# Reading mutations in a minibinder against StAR related lipid transfer domain containing 4

A tryptophan set in a loop is the most distinctive residue of this binding site on StAR related lipid transfer domain containing 4, from Otophysi. A second loop, bearing methionine and proline, and an adjoining helix complete a largely nonpolar surface.

Target sequence: MTWCMMLITAVLQMLARVSPAELQQALGSLHALSESQWSIAKKSKDVTVWRRASQEFSGFLYKAEGSVAETPQRVMDHIRPGARRLHWDRMLTSLEILQTLDQGCCVVRYTTAGQLWNIISPREFVDFSCTSEYQRGLLSCGVSVEHDEQRAGLVRGFNHPCGWFCVPAQDSDLSVLTGYIQTELRGMLPQPAVDTAMASGLLHFYSDLRRALNT

Starting sequence of the 65-residue minibinder: NAIERRKAEVIAIMRGALAEYERTLKRLMKAGGGEREALKQRLRELNAQIAAYIAEEQRLEALQQ

A model of the two together, with the target as the first chain:
Amino acid sequence: MTWCMMLITAVLQMLARVSPAELQQALGSLHALSESQWSIAKKSKDVTVWRRASQEFSGFLYKAEGSVAETPQRVMDHIRPGARRLHWDRMLTSLEILQTLDQGCCVVRYTTAGQLWNIISPREFVDFSCTSEYQRGLLSCGVSVEHDEQRAGLVRGFNHPCGWFCVPAQDSDLSVLTGYIQTELRGMLPQPAVDTAMASGLLHFYSDLRRALNT
Amino acid sequence: NAIERRKAEVIAIMRGALAEYERTLKRLMKAGGGEREALKQRLRELNAQIAAYIAEEQRLEALQQ
């Protein structure tokens, strides 16, 4: 009872502090930034990753964009928090829905794999997540929230406003998937390692997602 | 093989550089006055070293493709 009561109270306090509309507006503002405000960080045949300084913390904001041969609904069904996400995303080692909320929102706890031969050790995150309509497609957005319970041996990271836009391409069966990621990994990490992990991780996200969509 | 041995060596060197990076950053967080700029310079050197070894490991990985 006491543990359950403390968890429920913490979740309710988080919900009182998080506005889905403000989060959606923050993502819209990131999506409206002009091309000149970005620098290319990494590029593959069919995915480009850009970066710029974050306005939320002393690190970087990454943008990724590439096409996917599926509808926005099917793409978002793979991206939103849930058991399906854990099956294909090599970065995730666990995912637990702490609270399901109305209108496509939830509070989720997840953990990440170590990166760069464990130079970046596994992290945990507790995020508020919401999926909603955006133009002719969908927006899945998220932000980390305060949460007292922390698993032993894991560093608690913090996602500043982040998310994925998925909109049908004009005159095509493709969708355009655009992501904005600004993750405060915490700990004492050299920036070159963080940059490599974030850019490569975003490229792997697209390849893993495309593979999952083809099954 | 020689490529796998060099990759392991590079990773071990980077872990040592990371440990020094952590110690140096902790000192900077506590440092005052005249020590701060030297510590910042050492952090820049460690960042460059780590970036170079990451690049080397990536080149070695590509040779095995």

All structures and outcomes here come from computation, and none is measured at the bench. Each mutant is made from and compared with the parent sequence, meaning the best design so far. Mutations are always in the binder.

## 1. Position 21

What does isoleucine in place of Tyr21, in helix 1, do to binding?

Predicted affinity is far lower. Tyr21 rests against the target's Pro190, whereas the mutant cannot be placed on the target with confidence. Aromatic rings stack well on proline, and a shorter, branched side chain probably cannot reproduce that fit.

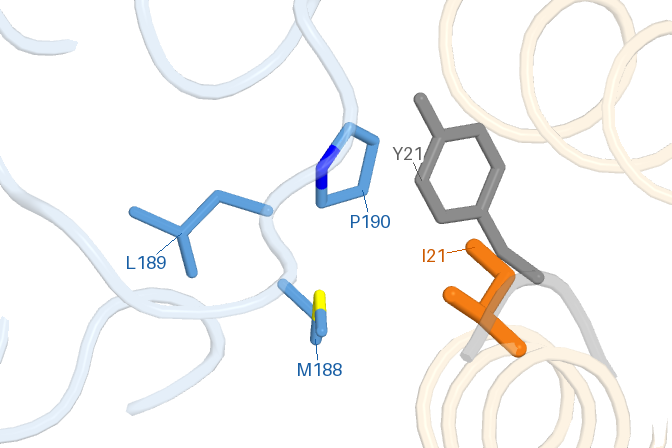
Isoleucine in place of Tyr21 near target Met188, Leu189 and Pro190, with the old side chain gray, the new one orange and the target's residues blue. These views use one predicted model apiece and draw its polar contacts as dashes; the text follows the consensus of the predictions, so the two can differ.

## 2. Position 18

How does the binder fare with phenylalanine in place of Leu18, in helix 1?

Computed binding goes up, and Phe18 joins the parent sequence. Both side chains touch the target's Ile119 and Pro190. With the partners unchanged, the likely explanation is that the broader ring fills the nonpolar space between the two loops more fully.

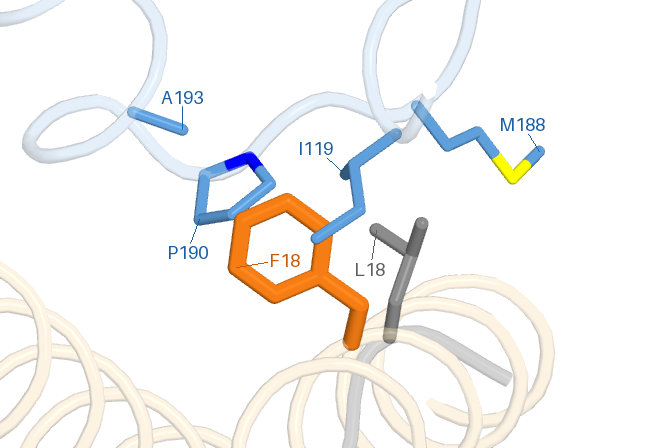
Phenylalanine in place of Leu18, with target Ile119, Met188, Pro190 and Ala193.

## 3. Positions 21 and 57

What follows from methionine in place of Tyr21 in helix 1, plus tryptophan in place of Glu57 in helix 2?

The result is a large predicted loss. In the parent sequence, Tyr21 meets the target's Leu189 and Pro190, and Glu57 lies against its Trp117. The mutant has no reliable binding arrangement. Losing the tyrosine may be enough to explain this, so the new tryptophan cannot be judged separately.

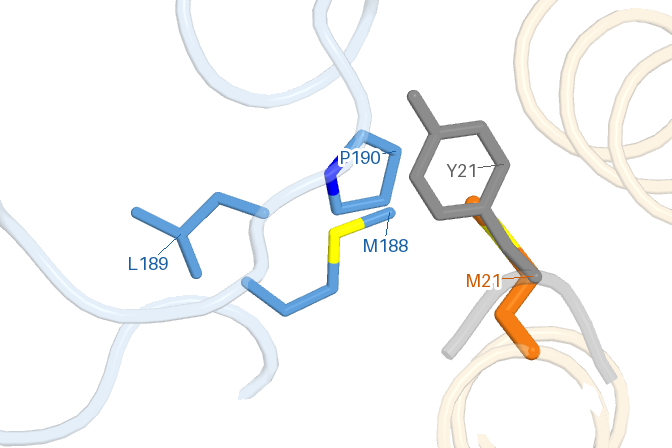
Methionine in place of Tyr21, with target Met188, Leu189 and Pro190.

## 4. Position 50

What is the effect of valine in place of Ile50, in helix 2?

It is predicted to boost binding, and Val50 is carried forward. Valine keeps isoleucine's contact with the target's Pro190, while the binder's Tyr21 now also reaches target Met188. Trimming one carbon may let the neighboring side chains settle closer to this loop.

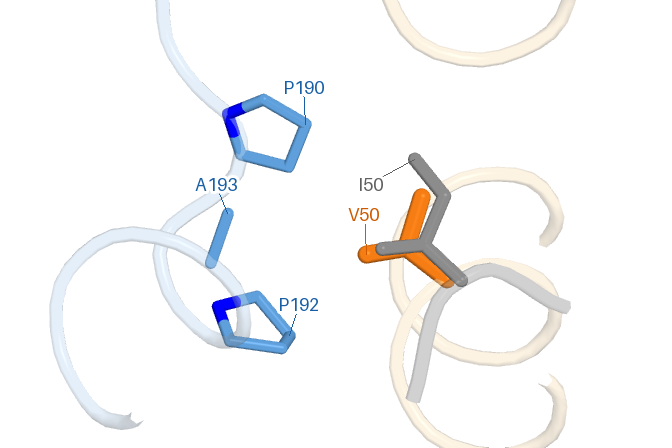
Valine in place of Ile50, with target Pro190, Pro192 and Ala193.

## 5. Position 29

Where does leucine in place of Met29, in helix 1, leave the design?

Predicted affinity is about the same, so the parent sequence stays. Either side chain only grazes the target's Met188, and exchanging nonpolar residues at the rim probably alters little buried surface.

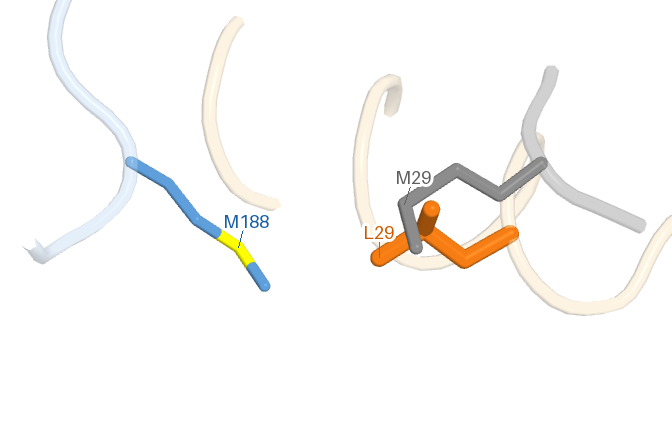
Leucine in place of Met29, with target Met188.

## 6. Positions 15 and 21

What happens with isoleucine in place of both Arg15 and Tyr21, in helix 1?

Computed binding goes down sharply. Arg15 normally donates a hydrogen bond to the backbone of target Trp117 and touches target Ile119, while Tyr21 covers the target's Met188, Leu189 and Pro190. No dependable complex emerges for the mutant. Isoleucine at 21 is already damaging alone, so this says little about position 15.

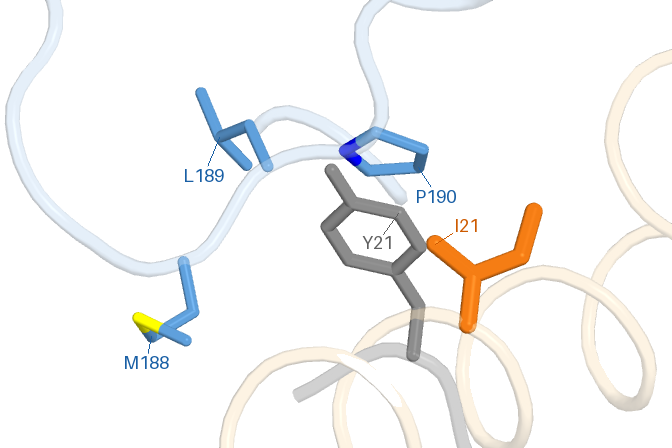
Isoleucine in place of Tyr21, with target Met188, Leu189 and Pro190.

## 7. Positions 21 and 47

How does binding respond to leucine in place of Tyr21 in helix 1 and arginine in place of Asn47 in helix 2?

The pair is predicted to diminish binding greatly. Tyr21 lies along the target's Met188 to Pro190 and Asn47 touches its Pro192, but the mutant's placement is uncertain. This fits a need for the aromatic ring, although a long, charged arginine beside proline could contribute.

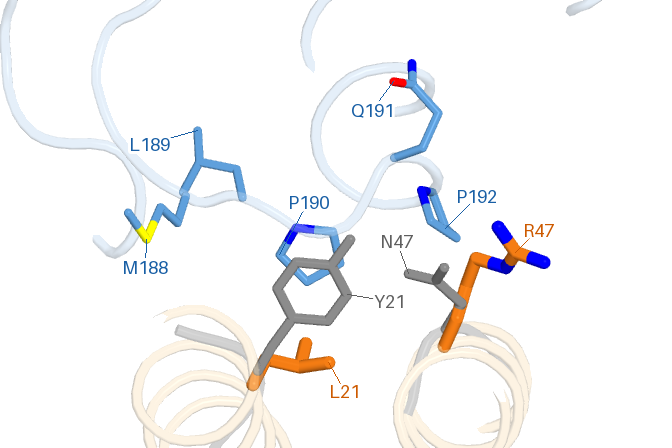
Leucine in place of Tyr21 and arginine in place of Asn47, laid onto the parent's pose, with target Met188 through Pro192.

## 8. Position 54

What comes of asparagine in place of Ile54, in helix 2?

Predicted affinity is much lower. Ile54 sits against the target's Thr196, and the mutant finds no convincing position on the target. A polar amide is costly to take out of water, which may make it a poor substitute on this mostly nonpolar face.

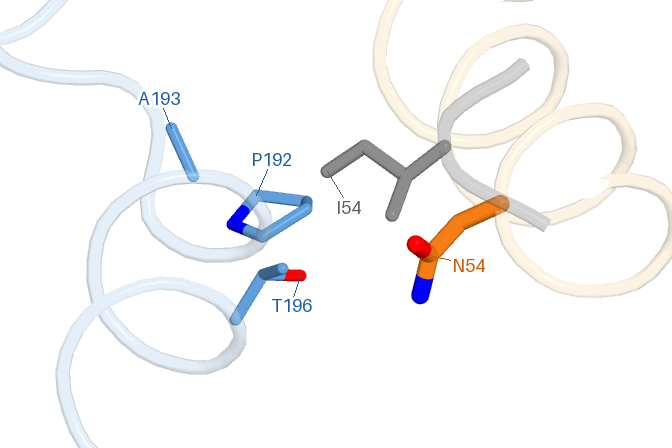
Asparagine in place of Ile54, with target Pro192, Ala193 and Thr196.

## 9. Position 11

How does glycine in place of Ile11, in helix 1, compare?

It brings a large predicted loss. Ile11 presses on the target's Trp117, which glycine hardly reaches, and the binder's Arg15 also loses its hydrogen bond to that tryptophan's backbone. Removing the side chain probably uncovers the indole ring, and glycine may also loosen the helix.

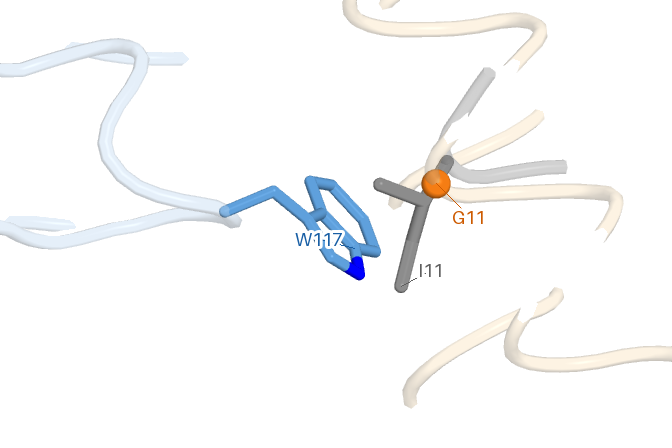
Glycine in place of Ile11, with target Trp117.

## 10. Position 51

What does methionine in place of Ala51, in helix 2, do?

Computed binding goes down steeply. Both residues touch the target's Pro192, so the contacts alone do not explain it. Possibly alanine allows a close approach that a longer side chain prevents.

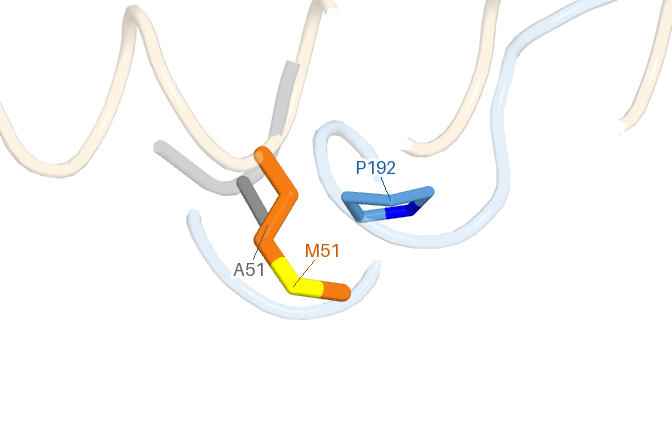
Methionine in place of Ala51, with target Pro192.

## 11. Positions 14 and 15

What results from valine in place of both Met14 and Arg15, in helix 1?

Predicted affinity is essentially unchanged, and neither mutation is kept. Val14 touches the target's Trp117 as methionine does. Val15 gives up arginine's hydrogen bond and only brushes target Trp117 and Ile119. The binder's Phe18 also loses target Ala193, and its Tyr21 loses target Met188. The contacts do not show why this costs so little, but the hydrogen bond appears dispensable here.

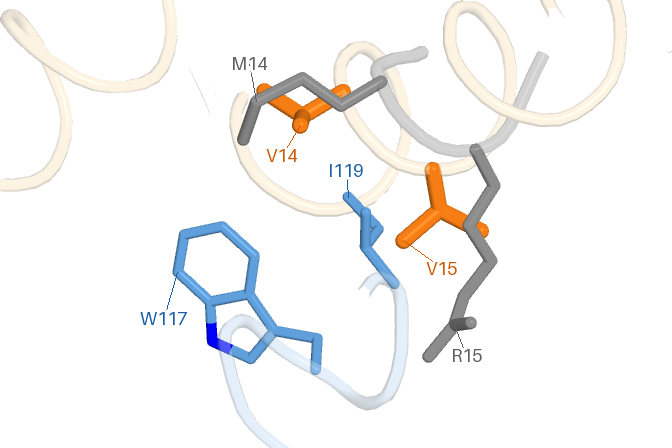
Valine in place of Arg15 and Met14, with target Trp117 and Ile119.

## 12. Position 51

How does the design fare with tryptophan in place of Ala51, in helix 2?

This mutation is predicted to diminish binding severely. Alanine fits against the target's Pro192, while the tryptophan mutant yields no trustworthy complex. Together with the methionine result, this suggests there is little room at the position.

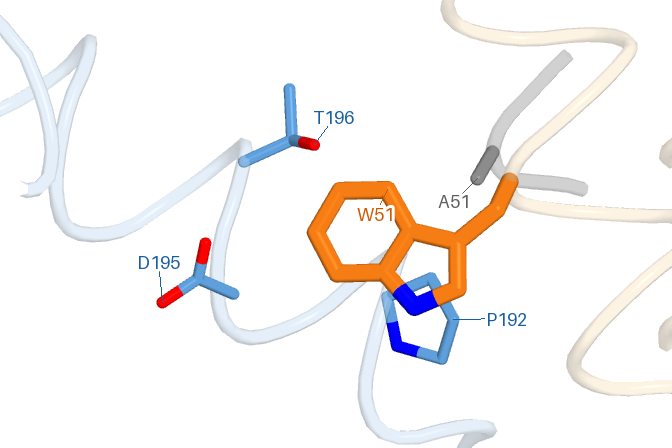
Tryptophan in place of Ala51, with target Pro192, Asp195 and Thr196.

## 13. Positions 15 and 25

What happens with isoleucine in place of Arg15 and tryptophan in place of Leu25, both in helix 1?

Predicted affinity is far lower. Ile15 makes no lasting contact, forfeiting arginine's links to target Trp117 and Ile119. Trp25 meets the target's Met188 as leucine does, but the binder's Phe18 loses target Ala193. Since mutant 11 tolerates losing the arginine, the bulk of Trp25 is a plausible cause, though neither mutation is isolated.

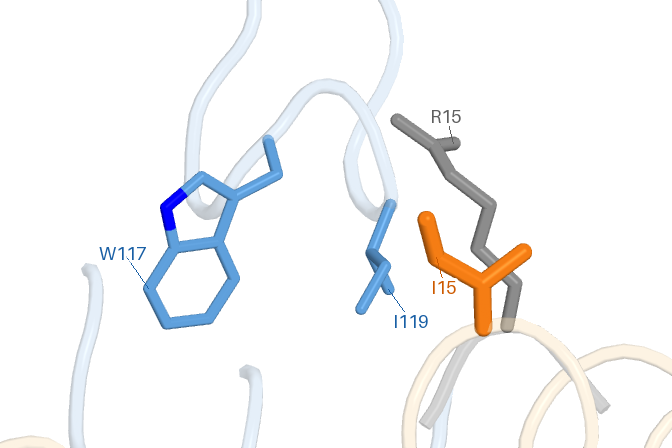
Isoleucine in place of Arg15, with target Trp117 and Ile119.

## 14. Positions 34 and 48

What is the effect of glutamate in place of both Gly34 and Ala48, in helix 2?

Computed binding holds roughly level, and the parent sequence is retained. Neither position engages the target consistently before or after, so the added charges probably sit in water.

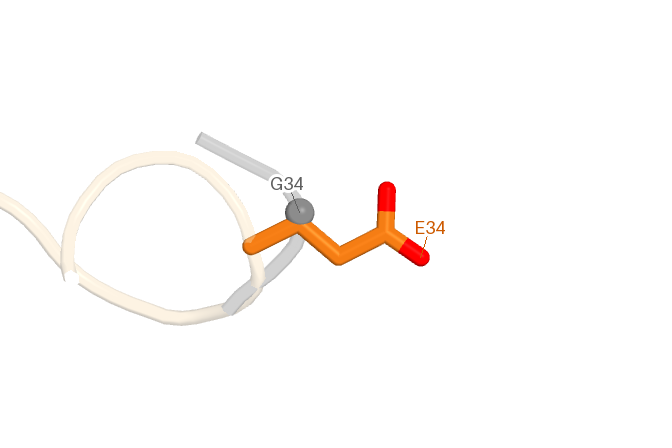
Glutamate in place of Gly34, with no target residue near enough to draw.

## 15. Positions 22 and 26

What follows from tryptophan in place of Glu22 and glutamine in place of Lys26, in helix 1?

A large predicted loss follows. Both original residues lie against the target's Met188, presumably through the carbon stretches of their side chains, and the mutant has no well-defined binding mode. Crowding by tryptophan or loss of a helix-stabilizing charge pair could be responsible, but the two mutations cannot be separated.

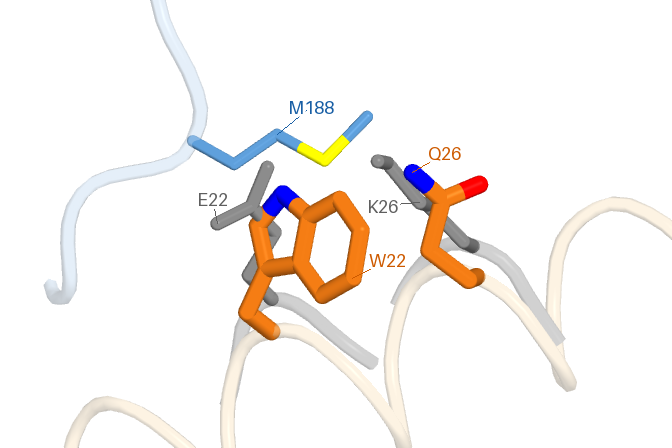
Tryptophan in place of Glu22 and glutamine in place of Lys26, with target Met188.

## 16. Positions 14 and 51

How does binding respond to leucine in place of both Met14 in helix 1 and Ala51 in helix 2?

Computed binding goes down. Position 14 still touches the target's Trp117 and position 51 its Pro192, so the contacts offer no clear cause. Crowding at 51 would agree with the other mutants there, although Leu14 may also influence the result.

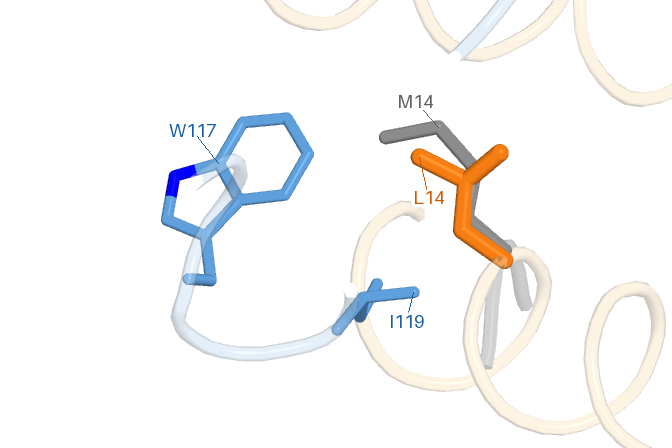
Leucine in place of Met14, with target Trp117 and Ile119.

## 17. Positions 25 and 57

What comes of methionine in place of both Leu25 in helix 1 and Glu57 in helix 2?

The pair gives a large predicted gain, and both mutations are kept. Met25 retains the contact with target Met188, and Met57 that with target Trp117. The binder's Ile11 and Met14 now also reach target Ile119, while its Arg15 shifts its hydrogen bond from the backbone of target Trp117 to that of Asn118. Flexible, uncharged methionine may suit the indole better than glutamate and mold well around Met188, but neither mutation can take the credit alone.

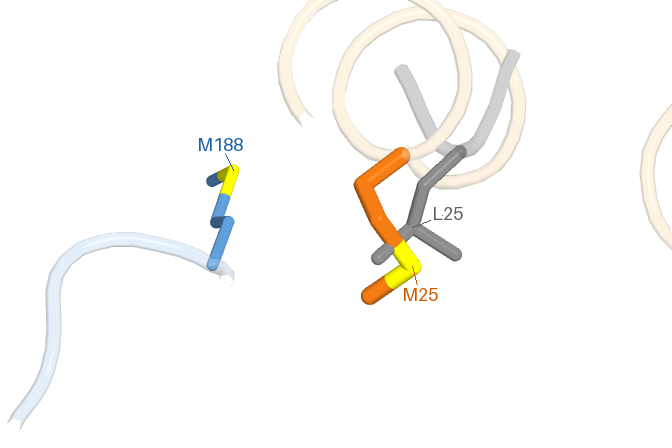
Methionine in place of Leu25, with target Met188.

## What this target wants from a binder

Mutant 17 is the best design overall, with predicted affinity far higher than the start and a confidently modelled interface. It carries phenylalanine in place of Leu18, valine in place of Ile50, and methionine in place of Leu25 and Glu57.

Final sequence: NAIERRKAEVIAIMRGAFAEYERTMKRLMKAGGGEREALKQRLRELNAQVAAYIAEMQRLEALQQ

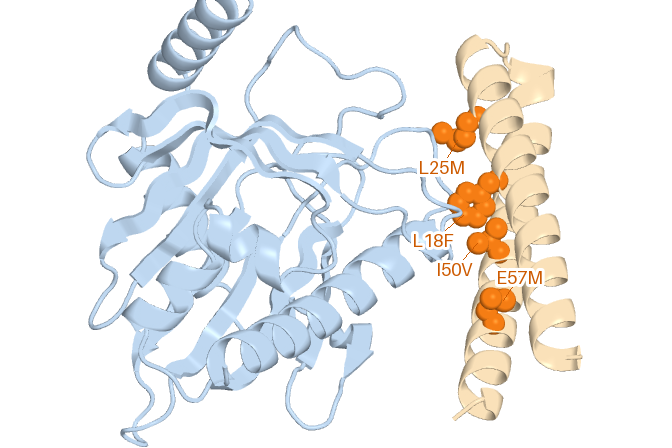
The whole final complex, with the target pale blue, the binder pale orange and the side chains that differ from the start as orange spheres.

The predictions favor nonpolar cover for both target loops. The target's Trp117 is surrounded by the binder's Ile11, Met14, Ile54 and Met57, while the binder's Arg15 and Glu61 add hydrogen bonds to that loop. Around the target's Pro190, the predictions prefer aromatic rings at binder positions 18 and 21 and a compact valine at 50. The target's Met188 is flanked by the binder's Glu22, Met25 and Lys26, with methionine at 25 favored in combination with methionine at 57. Opposite the target's Pro192, binder position 51 does best as a small alanine.

The predictions argue against an aliphatic replacement for Tyr21, glycine at 11, asparagine at 54 and added bulk at 51. Tryptophan at 22, 25 or 57 also calls for caution, though each appears only beside another mutation. The changes tried at the peripheral positions 29, 34 and 48 leave computed binding about where it is.